Changes to a nanobody against a DUF1795 protein

The target was a DUF1795 domain-containing protein from Micrococcaceae: MHNPEIEFTLSEHRDARFRLPIPQDWEMDTSGSDKGVFIYMGSEAWGSSRFRPNIVVIQRAYDYRHDNDEDFYREILATDAGLADQLAEYRNIHLSWDTLGEDSAAVLRVSSYRNEEGTPLMLYQWNALRSGLEVNFAITFPTADYSVWADLAYAWAKDFEWTV

The starting nanobody, numbered sequentially along its chain, was: ELQLVESGGGLVQAGGSLTVSCAASGFILSRYLMGWSRQAPGKERELVAYILGAEYIKYEDTVKGRFTISRDNAKNTLYLQMNSLKPEDTAMYYCARLRLVNGKASYWGQGTQVTVSG

Modelled complex:
Amino acid sequence: MHNPEIEFTLSEHRDARFRLPIPQDWEMDTSGSDKGVFIYMGSEAWGSSRFRPNIVVIQRAYDYRHDNDEDFYREILATDAGLADQLAEYRNIHLSWDTLGEDSAAVLRVSSYRNEEGTPLMLYQWNALRSGLEVNFAITFPTADYSVWADLAYAWAKDFEWTV
Amino acid sequence: ELQLVESGGGLVQAGGSLTVSCAASGFILSRYLMGWSRQAPGKERELVAYILGAEYIKYEDTVKGRFTISRDNAKNTLYLQMNSLKPEDTAMYYCARLRLVNGKASYWGQGTQVTVSG
């Protein structure tokens, strides 16, 4: 059981159209920021395994390809096949509407898979459209740490801040 | 519509116990960092306790061991059980939805008064 007394600060980057609360002991990798990729890596102190929990934000320009929210939902559901092809023991647990940040509608996918080291992982992905951008906000953590992470993942997504 | 409605405040003797409640509507309470703050007359509001999930719970030092924060997800309700009350605990108690950054409140309830006579 982990109960950190870690202070969150807002992480900012000139290429990001968002701000994200990040604990002080996490490492940030913005080497892909010109391609819209932002990676935040936790320490093993945030879990009970050697796997480092992490957040990946992918932001890209979004050409409008749908007339309504239901088309976007179906587009996100359709990506399941690609994940199942790439990830060992992949399972979509559920897909639902939620929010990313205060008020932006998002398609939430909760899934599980096993990495190459055999670690069972949870994957929470919020997929949202706003101001001509598509953002995938993804949190990965070991299934063994579910009691720590399940509510935290939601709280983190709610405190994601859009700057557009 | 988002609302936080506190209840359960009142007058209690020193050494007594009281539970205050906060009913949340318009959002799923378990998906946010939630807390109780209090404001004594002439003092600034202070965070007393907060909770996220089953395992992320923290108390201000002067209430630790006496107060218990909890929630009932089925009722979307936050609680603060206060035992061994002291006159210094007299304050307006506010339910708050908190940000992860700095624990700053994004929403407050209207408060419920707790008065400890001594």
């Amino acid at each position: 059981m982990h109960n950190p007394e870690i202070e969150f600060t807002l992480s900012e980057h000139r290429d990001a159209r968002f701000r994200l609360p990040i604990p002080q002991d996490w490492e940030m990798d913005t080497s892909g920021s010109d391609k819209g990729v932002f990676i935040y890596m936790g320490s093993e102190a945030w879990g009970s395994s050697r796997f480092r929990p992490n957040i990946v934000v992918i932001q890209r320009a979004y050409d409008y390809r749908h007339d309504n929210d239901e088309d976007f939902y179906r587009e996100i559901l359709a990506t399941d096949a690609g994940l199942a092809d790439q990830l060992a023991e992949y399972r979509n647990i559920h897909l639902s509407w939620d929010t990313l940040g205060e008020d932006s509608a998002a398609v939430l996918r909760v899934s599980s898979y096993r990495n190459e080291e055999g670690t069972p992982l949870m994957l929470y992905q919020w997929n949202a459209l706003r101001s001509g951008l598509e953002v995938n906000f993804a949190i990965t953590f070991p299934t063994a740490d579910y009691s720590v992470w399940a509510d935290l993942a939601y709280a983190w997504a709610k405190d994601f801040e859009w700057t557009v | 519509e988002l609302q936080l409605v506190e209840s359960g405040g009142g007058l209690v003797q020193a050494g007594g116990s009281l539970t205050v409640s906060c009913a949340a509507s318009g959002f799923i309470l378990s998906r946010y960092l939630m807390g109780w703050s209090r404001q004594a007359p002439g003092k600034e509001r202070e965070l007393v306790a907060y909770i996220l999930g089953a395992e992320y719970i923290k108390y201000e030092d002067t209430v630790k061991g006496r107060f218990t924060i909890s929630r009932d997800n089925a009722k979307n309700t936050l609680y603060l059980q206060m035992n061994s009350l002291k006159p210094e605990d007299t304050a307006m108690y506010y339910c708050a939805r908190l940000r992860l950054v700095n624990g700053k409140a994004s929403y407050w309830g209207q408060g419920t008064q707790v008065t400890v006579s001594g």

All structures and binding outcomes here were computed, not measured.

The first candidate changed Y to I at position 56 and L to V at position 100, and scored far below the starting template. Binder Y56 had only grazed the target, whereas L100 in CDR3 had nestled against target F8, A155, W156 and D159. Shortening that leucine was the likelier culprit, but no reliable complex emerged to check.

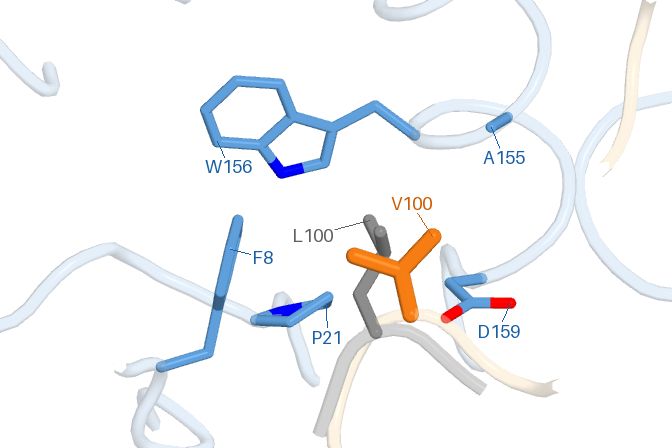
L to V at position 100, old side chain gray and new orange, with target F8, W156 and D159 in blue. Throughout, dashed lines are the polar contacts of just the one model drawn; the text follows the consensus of the predictions, so the two can differ.

Changing R to K at position 31 and Y to F at position 56 was computed to be neutral, so the template stayed. The lysine kept the salt bridge to target D98 but approached the like charge of target K158. That may have offset the phenylalanine's packing against target I6, V148 and L152.

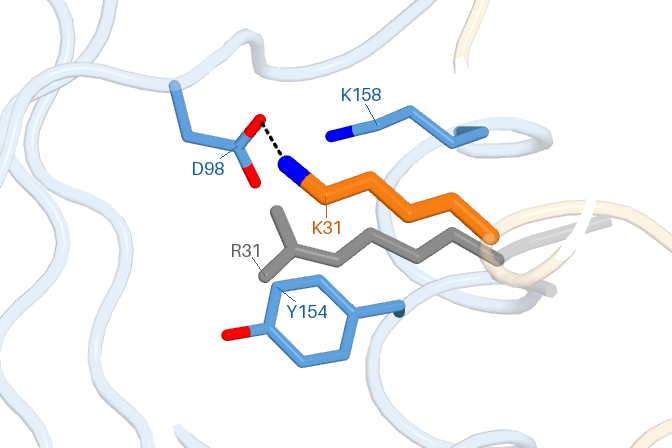
R to K at position 31, beside target D98, Y154 and K158.

With A to E at position 54 and E to A at position 55, the candidate scored about level with the template and was not kept. The new glutamate in CDR2 merely brushed target D151, while the alanine retained contact with target V148 but not M1.

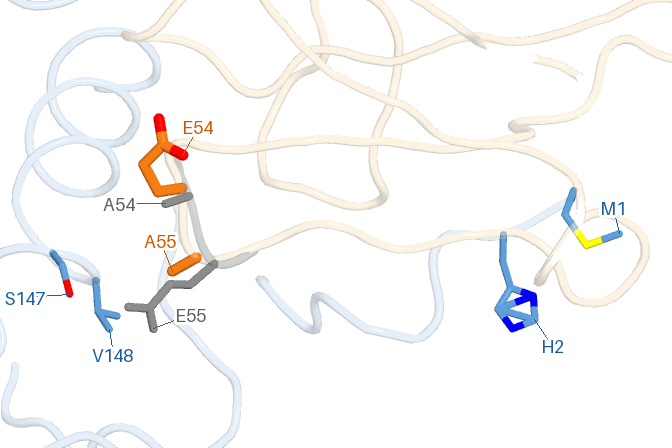
A to E at position 54 and E to A at position 55, near target M1 and V148.

R to H at position 31 with G to S at position 53 scored above the template and replaced it. The histidine in CDR1 gave up the salt bridge to target D98 and the hydrogen bond to Y154, but still leaned on that ring and kept the backbone bond to target A155. The serine only skimmed target S147 and D151, so the contacts left the gain unexplained.

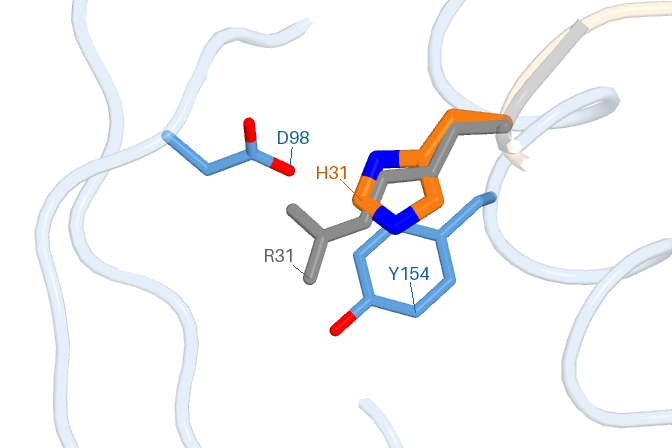
R to H at position 31, with target D98 and Y154.

Reverting H to R at position 31, alongside K to G at position 104, was computed to be strongly unfavorable. Binder H31 had rested on target Y154, and binder K104 had no lasting partner. The candidate could not be placed reliably, leaving the cause open.

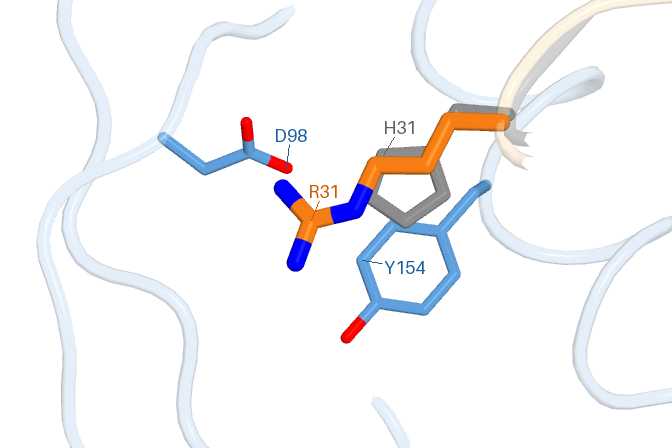
H to R at position 31, near target D98 and Y154.

A candidate carrying S to G at position 30 and L to N at position 52 scored far below the template. Binder S30 had been peripheral, but L52 had lain against target D151 and L152. A polar amide may have suited that partly hydrophobic surface poorly, though no dependable model was obtained.

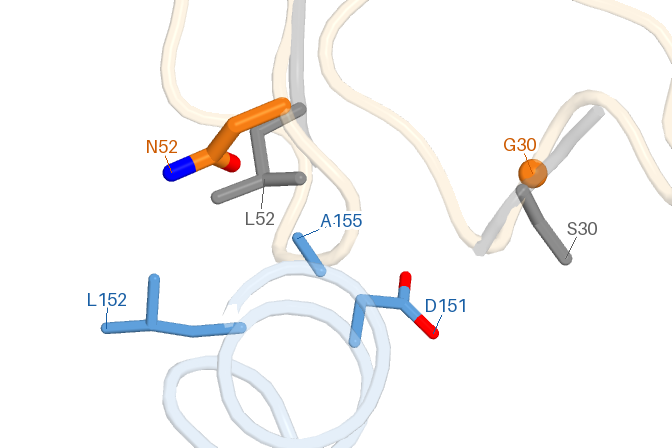
S to G at position 30 and L to N at position 52, overlaid on the template's pose by target D151, L152 and A155.

H to L at position 31 plus R to K at position 99 also scored far below the template. The histidine had packed against target Y154, and the arginine had paired with target E161. With the new arrangement uncertain, neither change could be singled out.

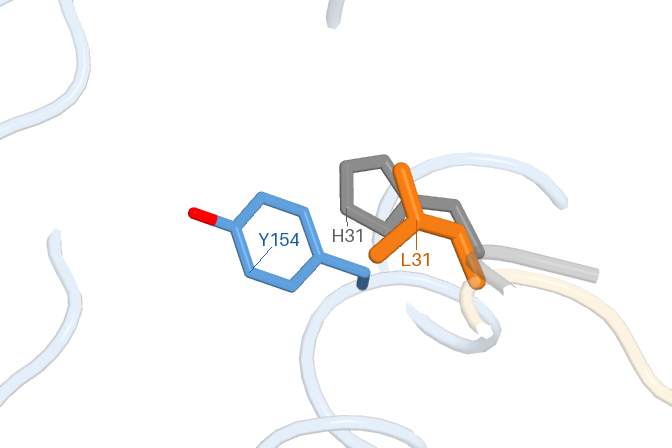
H to L at position 31, beside target Y154.

Together, L to Y at position 52 and Y to I at position 56 were computed to be favorable and entered the template. The tyrosine kept contact with target L152 and reached I6 and F8, while the isoleucine traded target P4 for I6 and V148. Binder S53 also gained a hydrogen bond to the backbone of target V148. CDR2 seemed to cover this hydrophobic patch more fully.

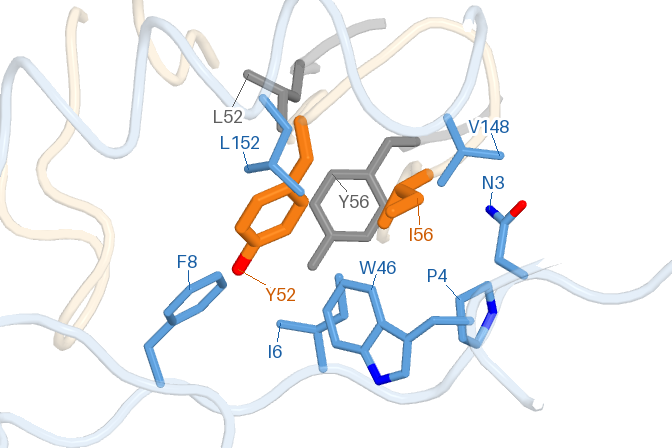
L to Y at position 52 and Y to I at position 56, among target I6, F8, V148 and L152.

The next candidate, H to R at position 31 with E to G at position 55, scored far below the new template. The arginine reproduced the histidine's contacts, but the glycine lost a hydrogen bond to target S147 and packing against S147 and V148, plausibly part of the cost.

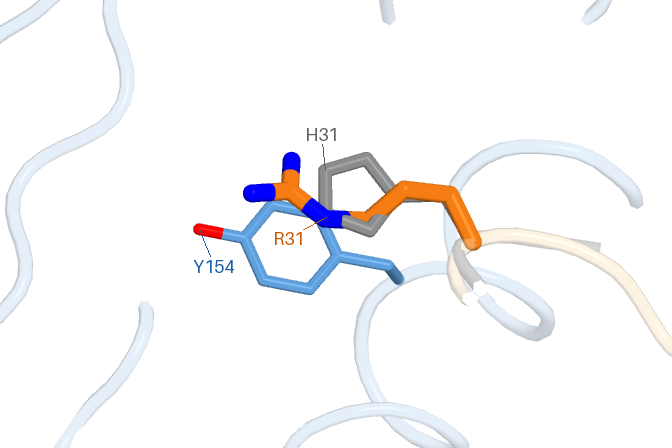
H to R at position 31, next to target Y154.

Restoring two starting residues, H to R at position 31 and Y to L at position 52, was computed to be very unfavorable. The salt bridge to target D98 returned, but the leucine missed target I6 and F8, and binder S53 lost its bond to the target backbone. The recovered charge pair apparently could not compensate.

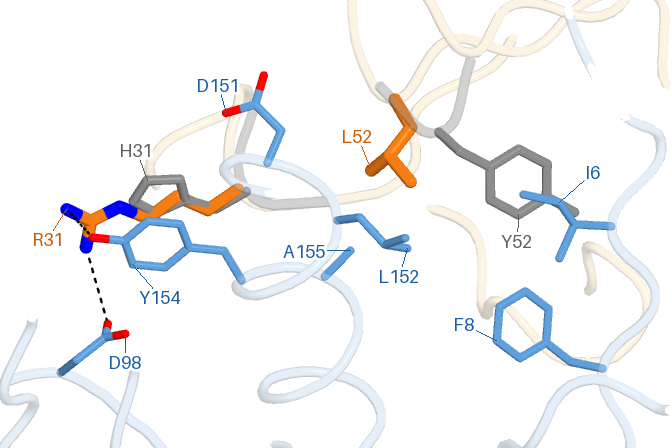
H to R at position 31 and Y to L at position 52, with target I6, F8, D98 and Y154.

Y to I at position 52 with G to N at position 103 scored above the template, and both were carried forward. Of the tyrosine's partners the isoleucine kept only target L152, and the asparagine found no steady one. Binder R99 gained a salt bridge to target D159, which may have helped, but the changed residues' own contacts did not explain the result.

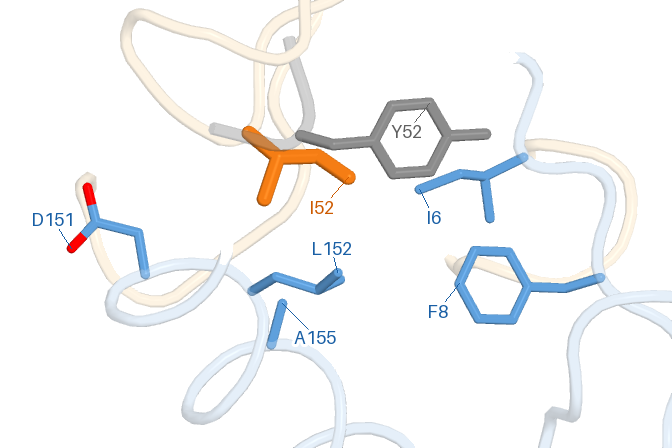
Y to I at position 52, near target I6, F8 and L152.

Changing I to L at position 52 and V to A at position 101 was computed to be unfavorable. The leucine added contact with target A155, but binder S53 lost a bond to the backbone of target S147. Where the valine had spanned target F8, L10 and P21, alanine reached only L10, probably leaving that surface underfilled.

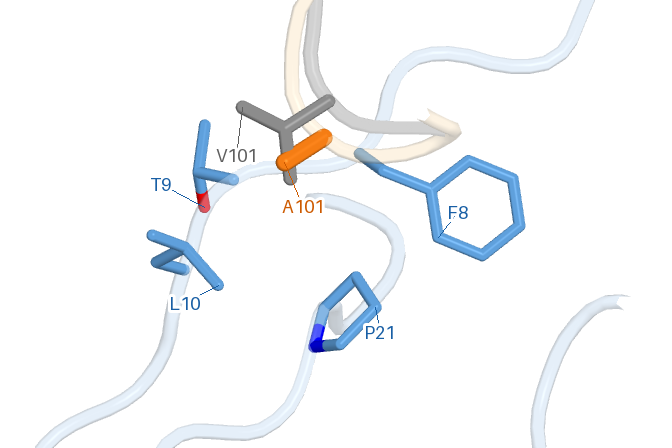
V to A at position 101, with target F8, T9, L10 and P21.

With I to F at position 56 and L to H at position 100, the candidate scored far below the template. The isoleucine had touched target V148 and L152, and the leucine target F8, P21, W156 and D159. No trustworthy pose resulted, but phenylalanine had been tolerated at 56 earlier, so suspicion fell on the polar histidine in a largely hydrophobic site.

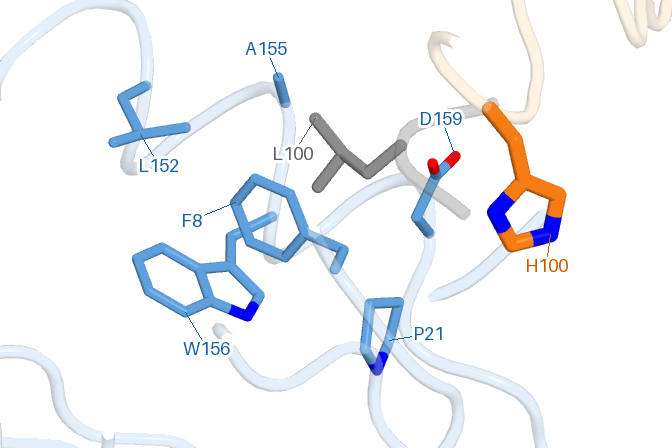
L to H at position 100, overlaid on the template's pose among target F8, P21, W156 and D159.

S to Y at position 30 and R to K at position 99 made little computed difference, and the template stood. The tyrosine, like the serine, hardly reached target D151, and the lysine preserved the salt bridge to target D159.

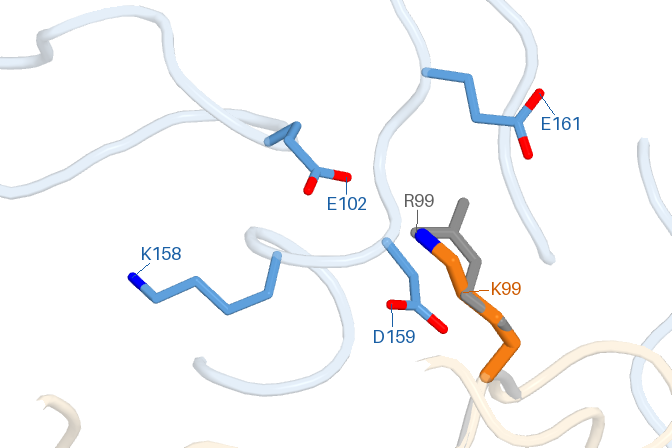
R to K at position 99, near target D159 and E161.

Pairing I to L at position 52 with E to G at position 55 scored below the template. The glycine's backbone bonded to target N3, but the glutamate's hold on target S147 and V148 disappeared, as did the bond from binder S53 to target S147 and the salt bridge to target D159. CDR2 appeared less well anchored.

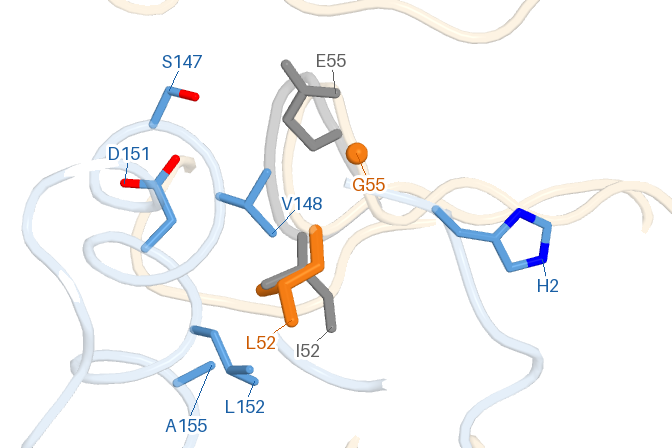
I to L at position 52 and E to G at position 55, beside target S147, V148 and L152.

Y to L at position 32 with Y to H at position 107 was computed to be strongly unfavorable. The leucine still lay against target K158, and position 107 stayed at the fringe of target E102. Binder E55 lost its hydrogen bond while binder R97 gained a salt bridge, shifts that hardly explained so large a drop.

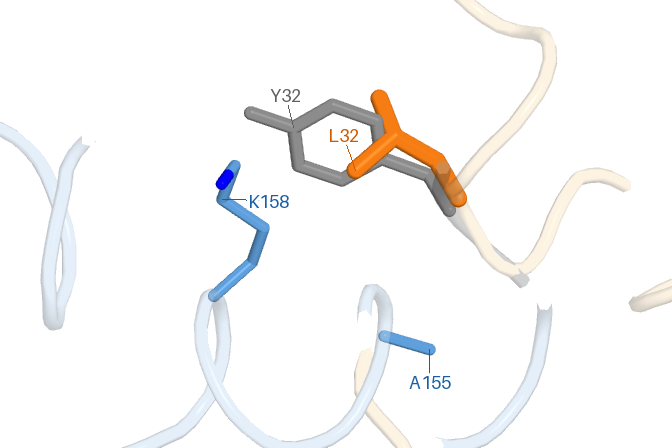
Y to L at position 32, with target A155 and K158.

A candidate with L to H at position 33 and R to K at position 99 scored above the template and took its place. Position 33 still only grazed target A155, and the lysine held the salt bridge to target D159. Binder I56 regained contact with target I6, a possible contributor to an otherwise unexplained gain.

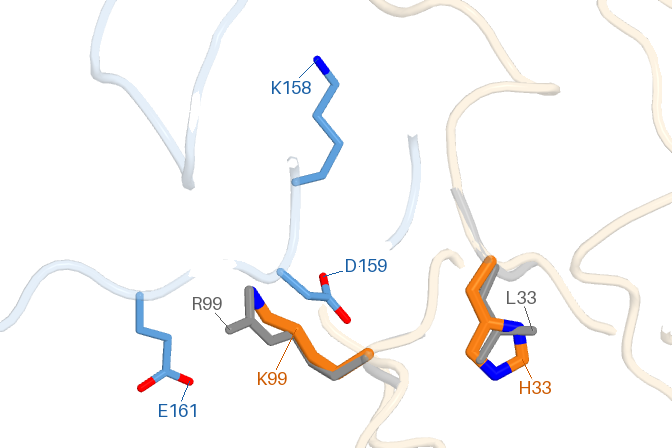
L to H at position 33 and R to K at position 99, with target K158, D159 and E161.

S to R at position 53 with V to L at position 101 scored far below that template. The arginine bonded to the backbone of target V148 but no longer S147, binder E55 lost its contacts with both, and the leucine missed target P21. The larger side chains may have disturbed a close fit.

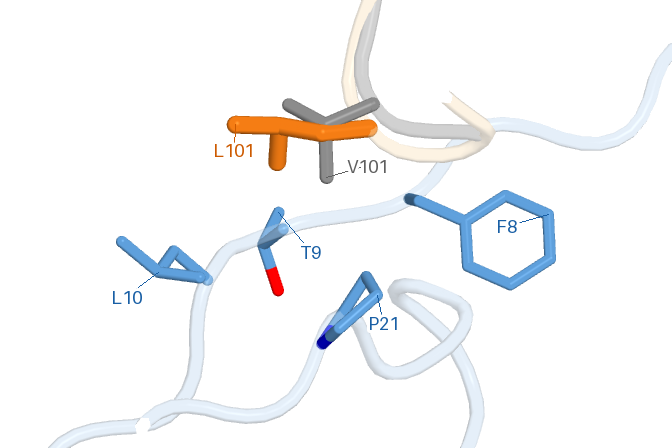
V to L at position 101, among target F8, T9, L10 and P21.

The best design was the template carrying H31, H33, I52, S53, I56, K99 and N103, which scored far above the start and had a confidently predicted interface: ELQLVESGGGLVQAGGSLTVSCAASGFILSHYHMGWSRQAPGKERELVAYIISAEIIKYEDTVKGRFTISRDNAKNTLYLQMNSLKPEDTAMYYCARLKLVNNKASYWGQGTQVTVSG

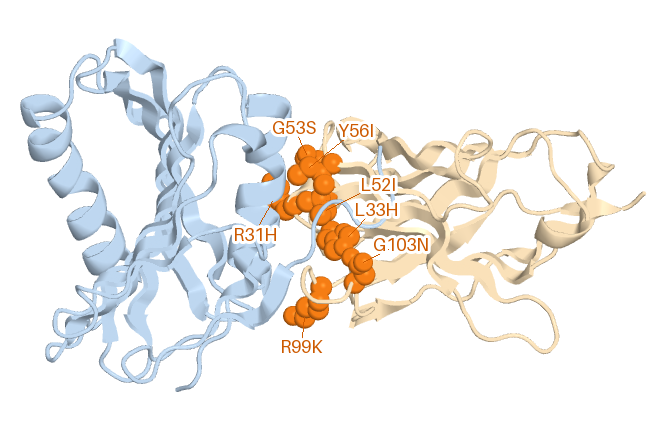
The final complex, target pale blue and binder pale orange, with side chains that differ from the start as orange spheres.

Against this target, the predictions favored closely fitted aliphatic side chains in CDR3: L100 against target F8, P21, L152 and W156, and V101 against target F8, T9, L10 and P21. Salt bridges flanked the site, from lysine or arginine at binder position 99 to target D159, and from framework R71 to target D151. In CDR2 they favored isoleucines at 52 and 56 over target L152, I6 and V148, with binder S53 and E55 hydrogen bonding around target S147. In CDR1 they favored rings, H31 on target Y154 and Y32 on target K158, while the salt bridge to target D98 was dispensable.

The predictions argued against valine or histidine at binder position 100, alanine or leucine at 101, asparagine or a return to leucine at 52, arginine at 53, glycine at 55, and giving up either CDR1 ring. Because the changes came in pairs, each of these single-position preferences remained an inference.